# Designing a minibinder against a Chitinophaga YubB domain protein

The target is the YubB ferredoxin-like domain-containing protein from Chitinophaga.

Target sequence: MSELSSLYVSIKTKQENLERFFQAKPVTPKIDQNWTSWWDSREMYGKSPLTKISYYNYDKEETNRAVFDSFKLDPYPAQGKEGREGWGFTMIVFSENYEEILPMLAWLKSIAPYLDAEDEGVAIIYDFFWSCSSVMAHLVFAGQQASLRPTTETSEIEPKVMAEANKTLQNAMDAIDAESGYAD

Starting binder sequence: GEELKRGLEAAKEMVKKLPAVPQKEKEKIAKILDDLIRQVEAVGPENAELRLAEILMEFFKAFWRFSKKNNVSDADKQKVGAAYEKGKNQ

A model of the two together, with the target as the first chain:
């Protein structure tokens, strides 16, 4: 069983590259060796072979902008439009299990061809809310490719990257707390 | 919905055992968890997935505030998280 996890995405690239991505249609993911090697490295109850991935492809009206905007319909407090220091977003409450994170990972991987060769980024799905120790997915953007790493623990990720992820998610939680006006 | 209910019940029981938190603060969060459990029990089949997600978010918001107010350690947060996940998966 997967732990409940949070999503952190941070990609450093030019706005023109992001605009091209957002205007394009979602692509059907192709399962390659990076996918299958990563899937084999995950420990989960009742795991089936990875043979297909659902994708964000809703007829001819769908763009990657529309896919990203659909994350706003989520009742979760994390908003998917943060772009203060490059492009990125968070979801405080994201995943219930490994099969449910696959469409997001596929969509994120599809960003890579739009990046410049020197652009870098990361997406991390981890147990932010609880112990900040267990990684469901670690996606690294470099060289116009996005690669799923076999990472299982946050201690395997560069400390500066984890500090930025934790701070961003903490800020998102604090903003929700202030907005709610919770009374003791 | 039975999974979330069991998780919330387990989290409530673990919070009661946290050693550094005043008893009245434990009682406050336990009442909130009891209310969330009642909301889970009331979820009908219409829009159940969305409604359960909303209840889960309210749990996280309440526990976040509780943890900040009472300076709950990362180790104690992990205990509550482990209890929640174990309860969900029984």

Every structure and binding outcome here is a computed prediction, and none comes from an experiment.

## Helices 3 and 4 against the target

Which word fits the predicted binding of M57L+K68R, compared with the starting design as our baseline: stronger or weaker? Neither; it is about equal. Both substitutions lie in binder helix 3. M57 rests against the target's V93, whereas leucine meets the target's Y76, trading one nonpolar contact for another. Arginine at 68 keeps the positive charge and the salt bridge to target D174, although binder W64 loses its hydrogen bond to that aspartate. The baseline stays.

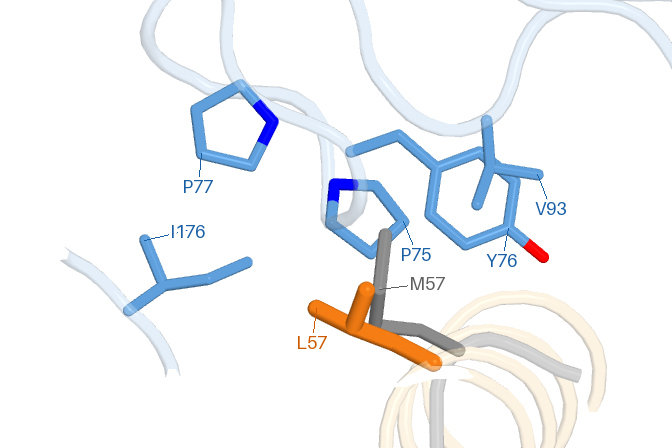
M57L is shown with the old side chain in gray, the new one in orange, and target residues including Y76, V93 and I176 in blue. Only one of the repeated predictions is pictured each time, with dashes for its possible hydrogen bonds; some don't hold up in repeat predictions, and the text doesn't count them.

In your opinion, does F60Y+Q78L+E85L push the computed affinity up or down? Neither direction, it seems. Tyrosine at 60 adds a hydrogen bond to the backbone of target L4 but gives up phenylalanine's contact with target W130. In binder helix 4, E85L replaces a hydrogen bond to that same backbone with nonpolar packing, and Q78L loosens the contact with target S131. Gains and losses may cancel, and none of these substitutions is kept.

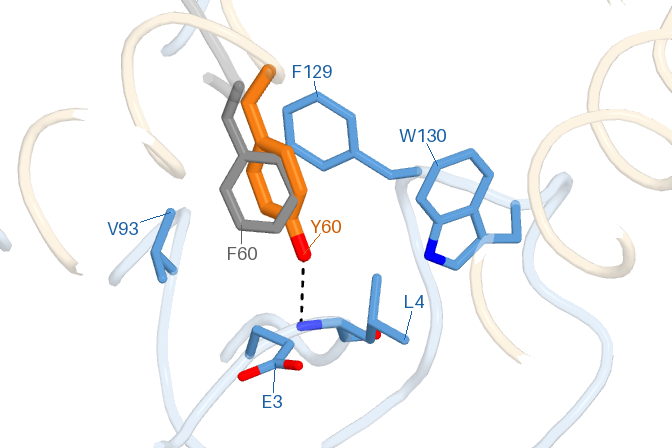
F60Y appears among target residues E3, L4, V93, F129 and W130.

Should we expect tighter or looser binding after K69G+K77I+N89G? Neither, really. Glycine at 69 removes a salt bridge to target D184, while isoleucine at 77 settles against target W130, which the lysine only grazes. Binder position 89 has no lasting contact either way. The salt bridge may be dispensable, or the new packing may make up for it. The baseline is unchanged.

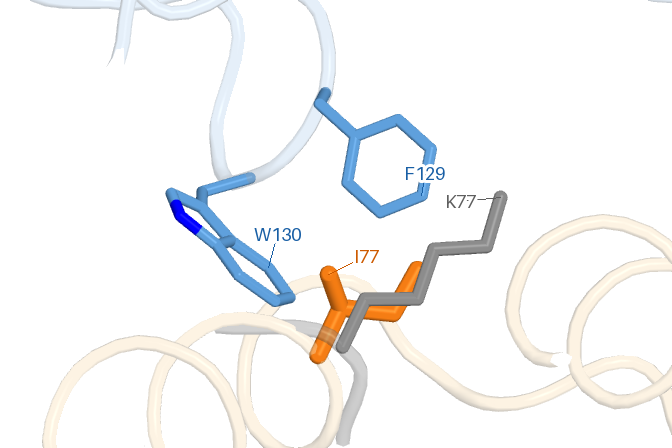
K77I is drawn with the target's F129 and W130.

## Helices 1 and 2 and the periphery

Is K28R+Q78S predicted to make the binder stickier toward the target? No, it is likely unchanged. K28, in binder helix 2, only brushes target D184, and arginine finds no steady partner. The short serine at 78 hardly reaches target S131, but the binder's own D74 picks up that contact. These peripheral contacts look easy to rearrange, and we keep the baseline.

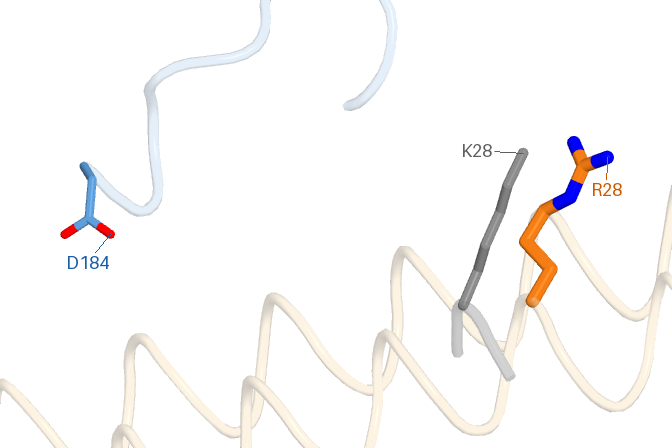
K28R is shown with target D184.

Would you call the modelled binding of M14E+D34E stronger or weaker? Neither; it is much the same. Position 14 is in binder helix 1 and position 34 in helix 2, and neither holds a target contact before or after. Even the added negative charge at 14 makes no evident difference, so the pair is left behind.

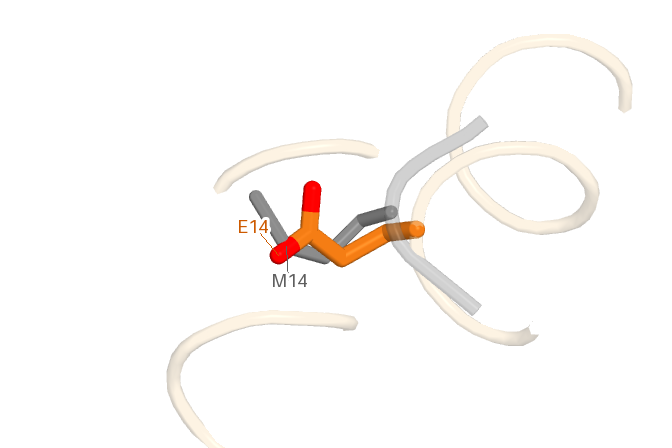
M14E is shown with no target residue near enough to draw.

## Along helix 3

What is your view of L56I+N89V: does predicted affinity rise or fall? Apparently it does neither. Binder L56 skims the target's V93, and isoleucine skims the target's Y76 instead. Moving the branch point adds no volume, which may be why neither residue packs firmly. Valine at 89 stays clear of the target, as asparagine does, and the baseline holds.

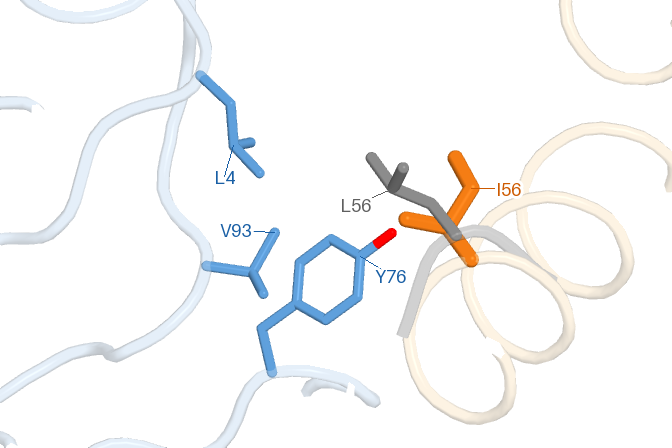
L56I appears with target residues L4, Y76 and V93.

Tighter or looser predicted binding after R65A+K69G+K77E? Looser. In the baseline, binder R65 forms a salt bridge with target D177 and leans on target Y182, while binder K69 pairs with target D184. This candidate cannot be placed reliably on the target, so its contacts are unknown.

It removes three positive charges and adds a negative one, plausibly a poor match for the target's acidic stretch. K69G is tolerated in an earlier combination, which turns suspicion toward R65A or K77E without isolating either. The candidate is dropped.

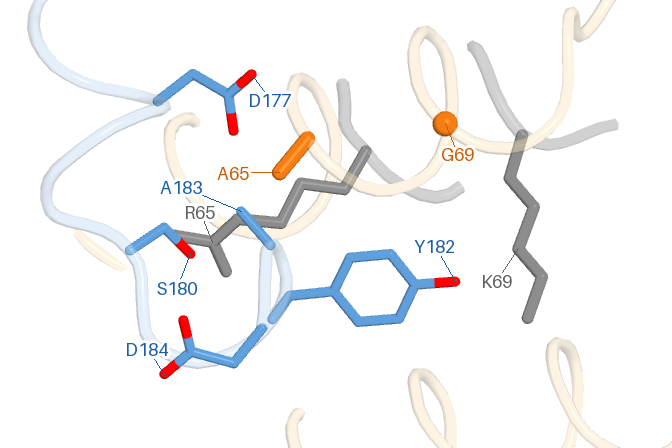
R65A+K69G is drawn with target residues including D177, Y182 and D184.

Do you expect K69R+N89L to give a stickier binder? No, the prediction is about unchanged. Arginine at 69 keeps the charge but loses the salt bridge to target D184, and leucine at 89 makes only glancing contact with target M1. Once again that bridge disappears at no clear cost, suggesting that it contributes little. The starting design remains the baseline.

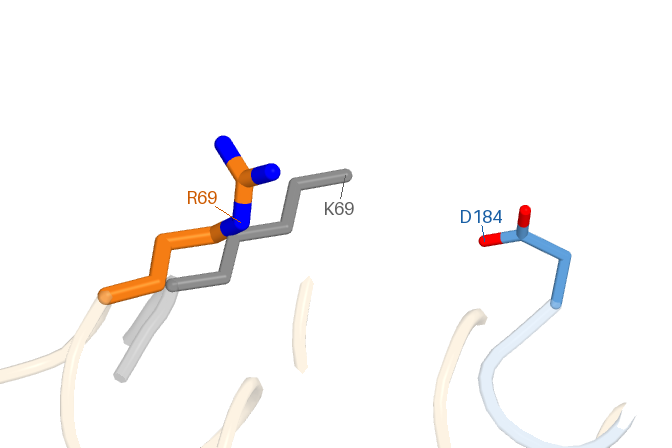
K69R is shown with the target's D184.

Choose a word for the computed binding of L50E+L52V: stronger or weaker? Neither; it comes out about level. Binder L50 lies against P75 in a target loop, and glutamate gives up this contact. Position 52 has no steady target contact as leucine or valine. Nonpolar packing from position 50 therefore looks optional, and neither substitution is retained.

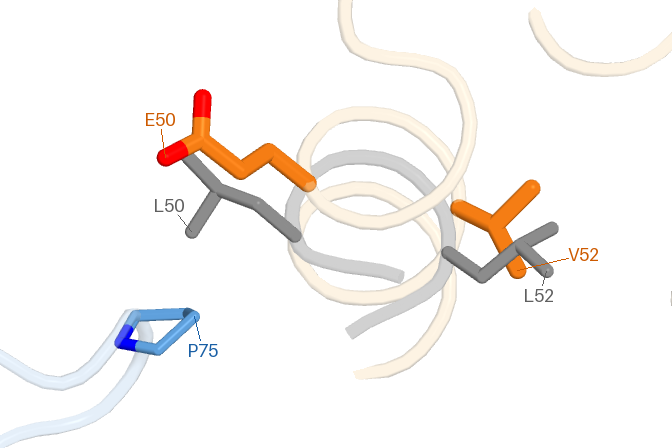
L50E+L52V appears with target P75.

## The middle of helix 3 and its neighbors

Which way would you say F60L+K88A moves the predicted affinity, up or down? Up. Binder F60 touches the target's L4, V93, F129 and W130, while the smaller leucine keeps only L4 and F129. Position 88, in helix 4, has no steady target contact before or after.

The contacts alone do not explain the gain. Leucine may fit this hydrophobic surface more comfortably than a rigid ring, or alanine may favor the helix, and we cannot separate the two. Both substitutions enter the baseline.

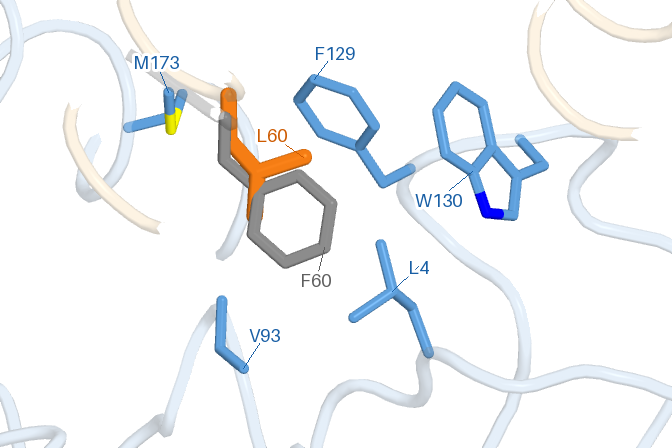
F60L is drawn among target residues L4, V93, F129, W130 and M173.

Is modelled binding tighter or looser after L60W+A62F? Far looser. In the baseline, binder L60 sits against target L4 and F129, and binder A62 just reaches target S180 and Y182. No trustworthy arrangement of the complex emerges for the candidate. Both side chains grow considerably, so crowding is a reasonable guess, though it could arise at either site. We keep L60 and A62.

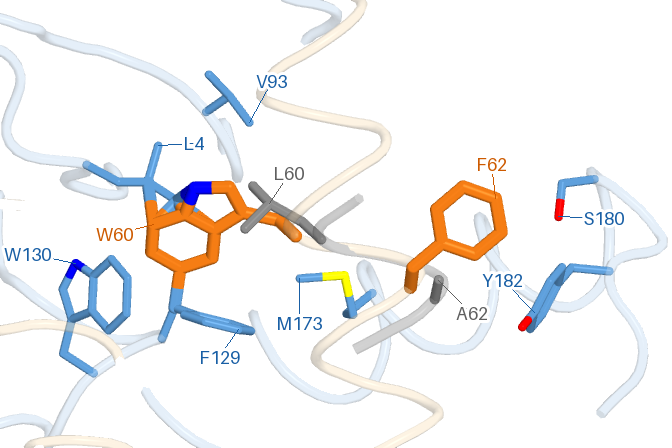
L60W+A62F is shown with target residues including L4, F129, W130, S180 and Y182.

Is L50G+L56I+K61I expected to make the binder stickier? No, it likely changes little. Binder K61 lies along the target's M173 and I176, and isoleucine extends that packing to the target's D177 and S180. Binder R65 also gains hydrogen bonds there. Meanwhile, glycine at 50 loses target P75, and isoleucine at 56 still only grazes target L4 and Y76. The added contacts bring no net gain, so the baseline stands.

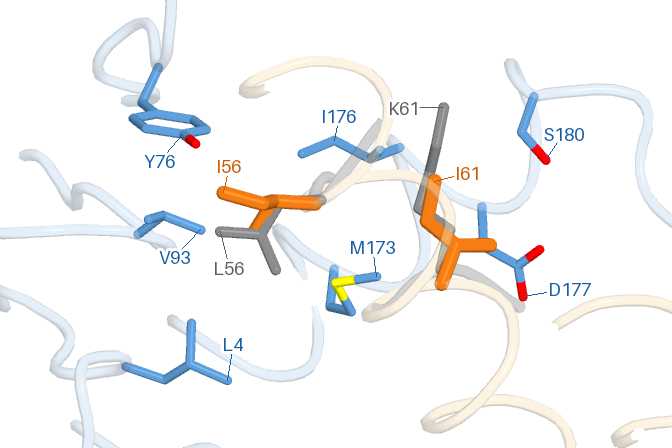
K61I+L56I appears with target residues including L4, Y76, M173, I176 and D177.

Stronger or weaker: which describes the predicted binding of L50R+F63V+F66W? Stronger. Valine at 63 keeps phenylalanine's contacts with target F129 and W130, and binder V80 now reaches W130 too. The smaller side chain may let helices 3 and 4 close around that tryptophan.

Arginine at 50 retains only a light touch on target P75, and tryptophan at 66 loses phenylalanine's contact with target Y182. This candidate alone cannot tell us which substitution matters, and all three join the baseline.

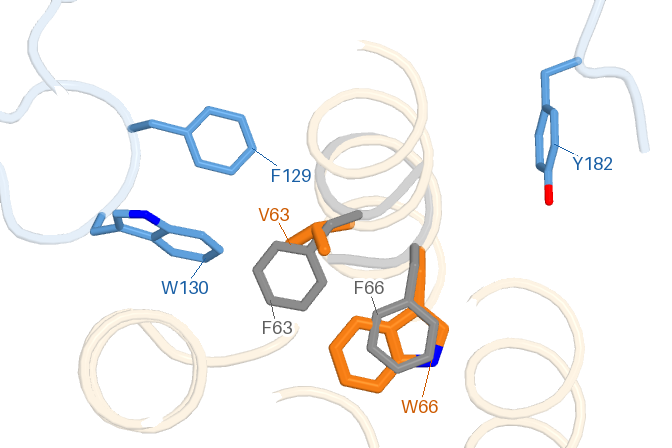
F63V+F66W is drawn with the target's F129, W130 and Y182.

Would you judge that R50I+W64F sends the computed affinity up or down? Down. Binder W64 lies against the target's F128, F129, Q170, M173 and D174, and makes a hydrogen bond to D174. Phenylalanine is smaller and lacks tryptophan's ring NH, and it loses both that bond and the F128 contact.

Isoleucine at 50 makes no steady contact. Since earlier candidates lose contact at 50 without clear harm, W64F is the likelier cause. The hydrogen bond may not be the whole story, because M57L+K68R also loses it and fares about as well as its baseline. R50 and W64 stay.

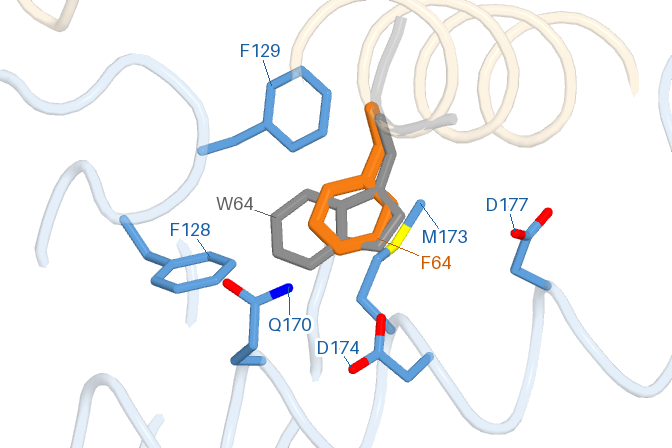
W64F is shown among target residues F128, F129, Q170, M173, D174 and D177.

Tighter or looser, in the prediction, after V40A+V63F? Much looser. The restored phenylalanine touches target F129 and W130 just as valine does. However, binder V80 loses target W130 while binder L60 gains it, and binder I32 and R65 lose interactions with target Y182.

This fits the idea that bulk at 63 disturbs the surrounding fit. Yet V40A, in helix 2 and out of contact with the target, could also weaken the binder's internal packing. Both valines remain in the baseline.

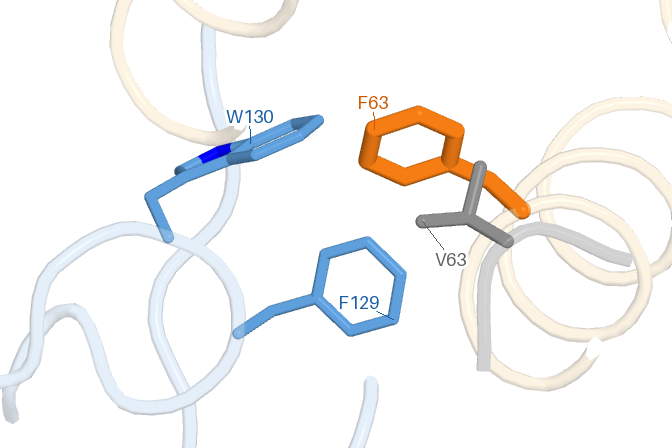
V63F appears with target F129 and W130.

Is L60F+V63Y+K68N likely to make the binder stickier? No, it is predicted to be far less sticky. The baseline's L60 and V63 cover the target's L4, F129 and W130, and its K68 pairs with target D174. The candidate's placement is too uncertain for us to read new contacts. Aromatic rings at 60 and 63 may crowd the patch, and neutral asparagine cannot form the salt bridge, so either effect could contribute. Nothing is carried forward.

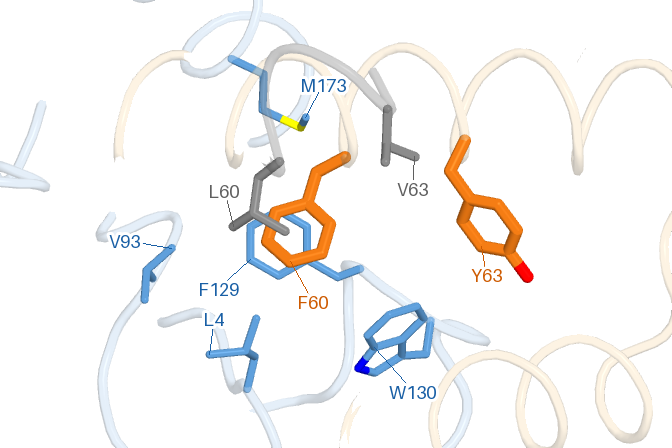
L60F+V63Y is drawn with target residues L4, V93, F129, W130 and M173.

Which word would you pick for the modelled binding of I32R+L56F, stronger or weaker? Stronger, by a wide margin. Binder L56 only skims target Y76 and V93, whereas phenylalanine packs against both and against target L4. The larger ring plausibly fills space that leucine and isoleucine leave open.

In helix 2, arginine at 32 has less contact with target Y182 than isoleucine does. Elsewhere, binder R50 gains a hydrogen bond to the backbone of target L73, and binder E85 loses its bond to the backbone of target L4. The contacts point toward L56F, but a contribution from I32R cannot be excluded. Both are kept.

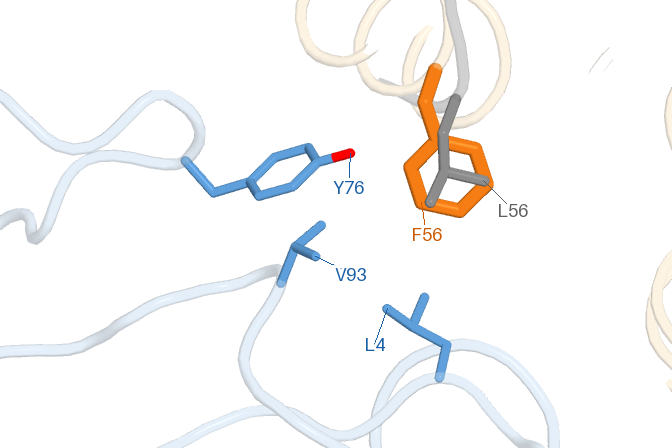
L56F is shown with the target's L4, Y76 and V93.

## The whole interface

This last candidate is the best overall. It carries I32R+L50R+L56F+F60L+F63V+F66W+K88A, its modelled interface is confident, and its predicted binding is far stronger than that of the starting design.

Final binder sequence: GEELKRGLEAAKEMVKKLPAVPQKEKEKIAKRLDDLIRQVEAVGPENAERRLAEIFMEFLKAVWRWSKKNNVSDADKQKVGAAYEKGANQ

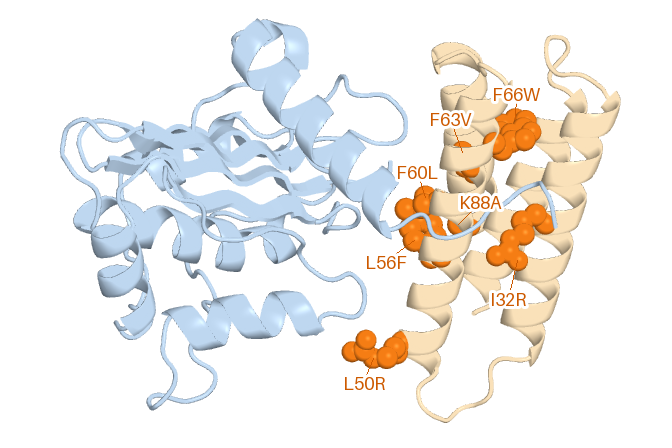
The final complex shows the target in pale blue and the binder in pale orange, with side chains that differ from the start as orange spheres.

So what does this target want from a binder? The predictions favor a hydrophobic face on helix 3, with each side chain sized to its site. That means an aromatic ring at 56 against target L4, Y76 and V93, but a smaller leucine at 60 and valine at 63 around target F129. Binder A53 and M57 meet target Y76, while binder F59, V63 and V80 gather around target W130. At 64, tryptophan is favored, offering broad packing along with a hydrogen bond to target D174.

Beside this face, the favored designs keep positive charge, with binder R65 and K68 pairing with target D177 and D174, and binder K61 lying along target M173 and I176. Binder positions 50, 69, 78 and 89 appear more forgiving.

The predictions disfavor combinations that put large rings at 60, 62 or 63, shrink W64 or V40, or strip positive charge from 65 or 68. Because every candidate changes several residues, each of these preferences remains an inference.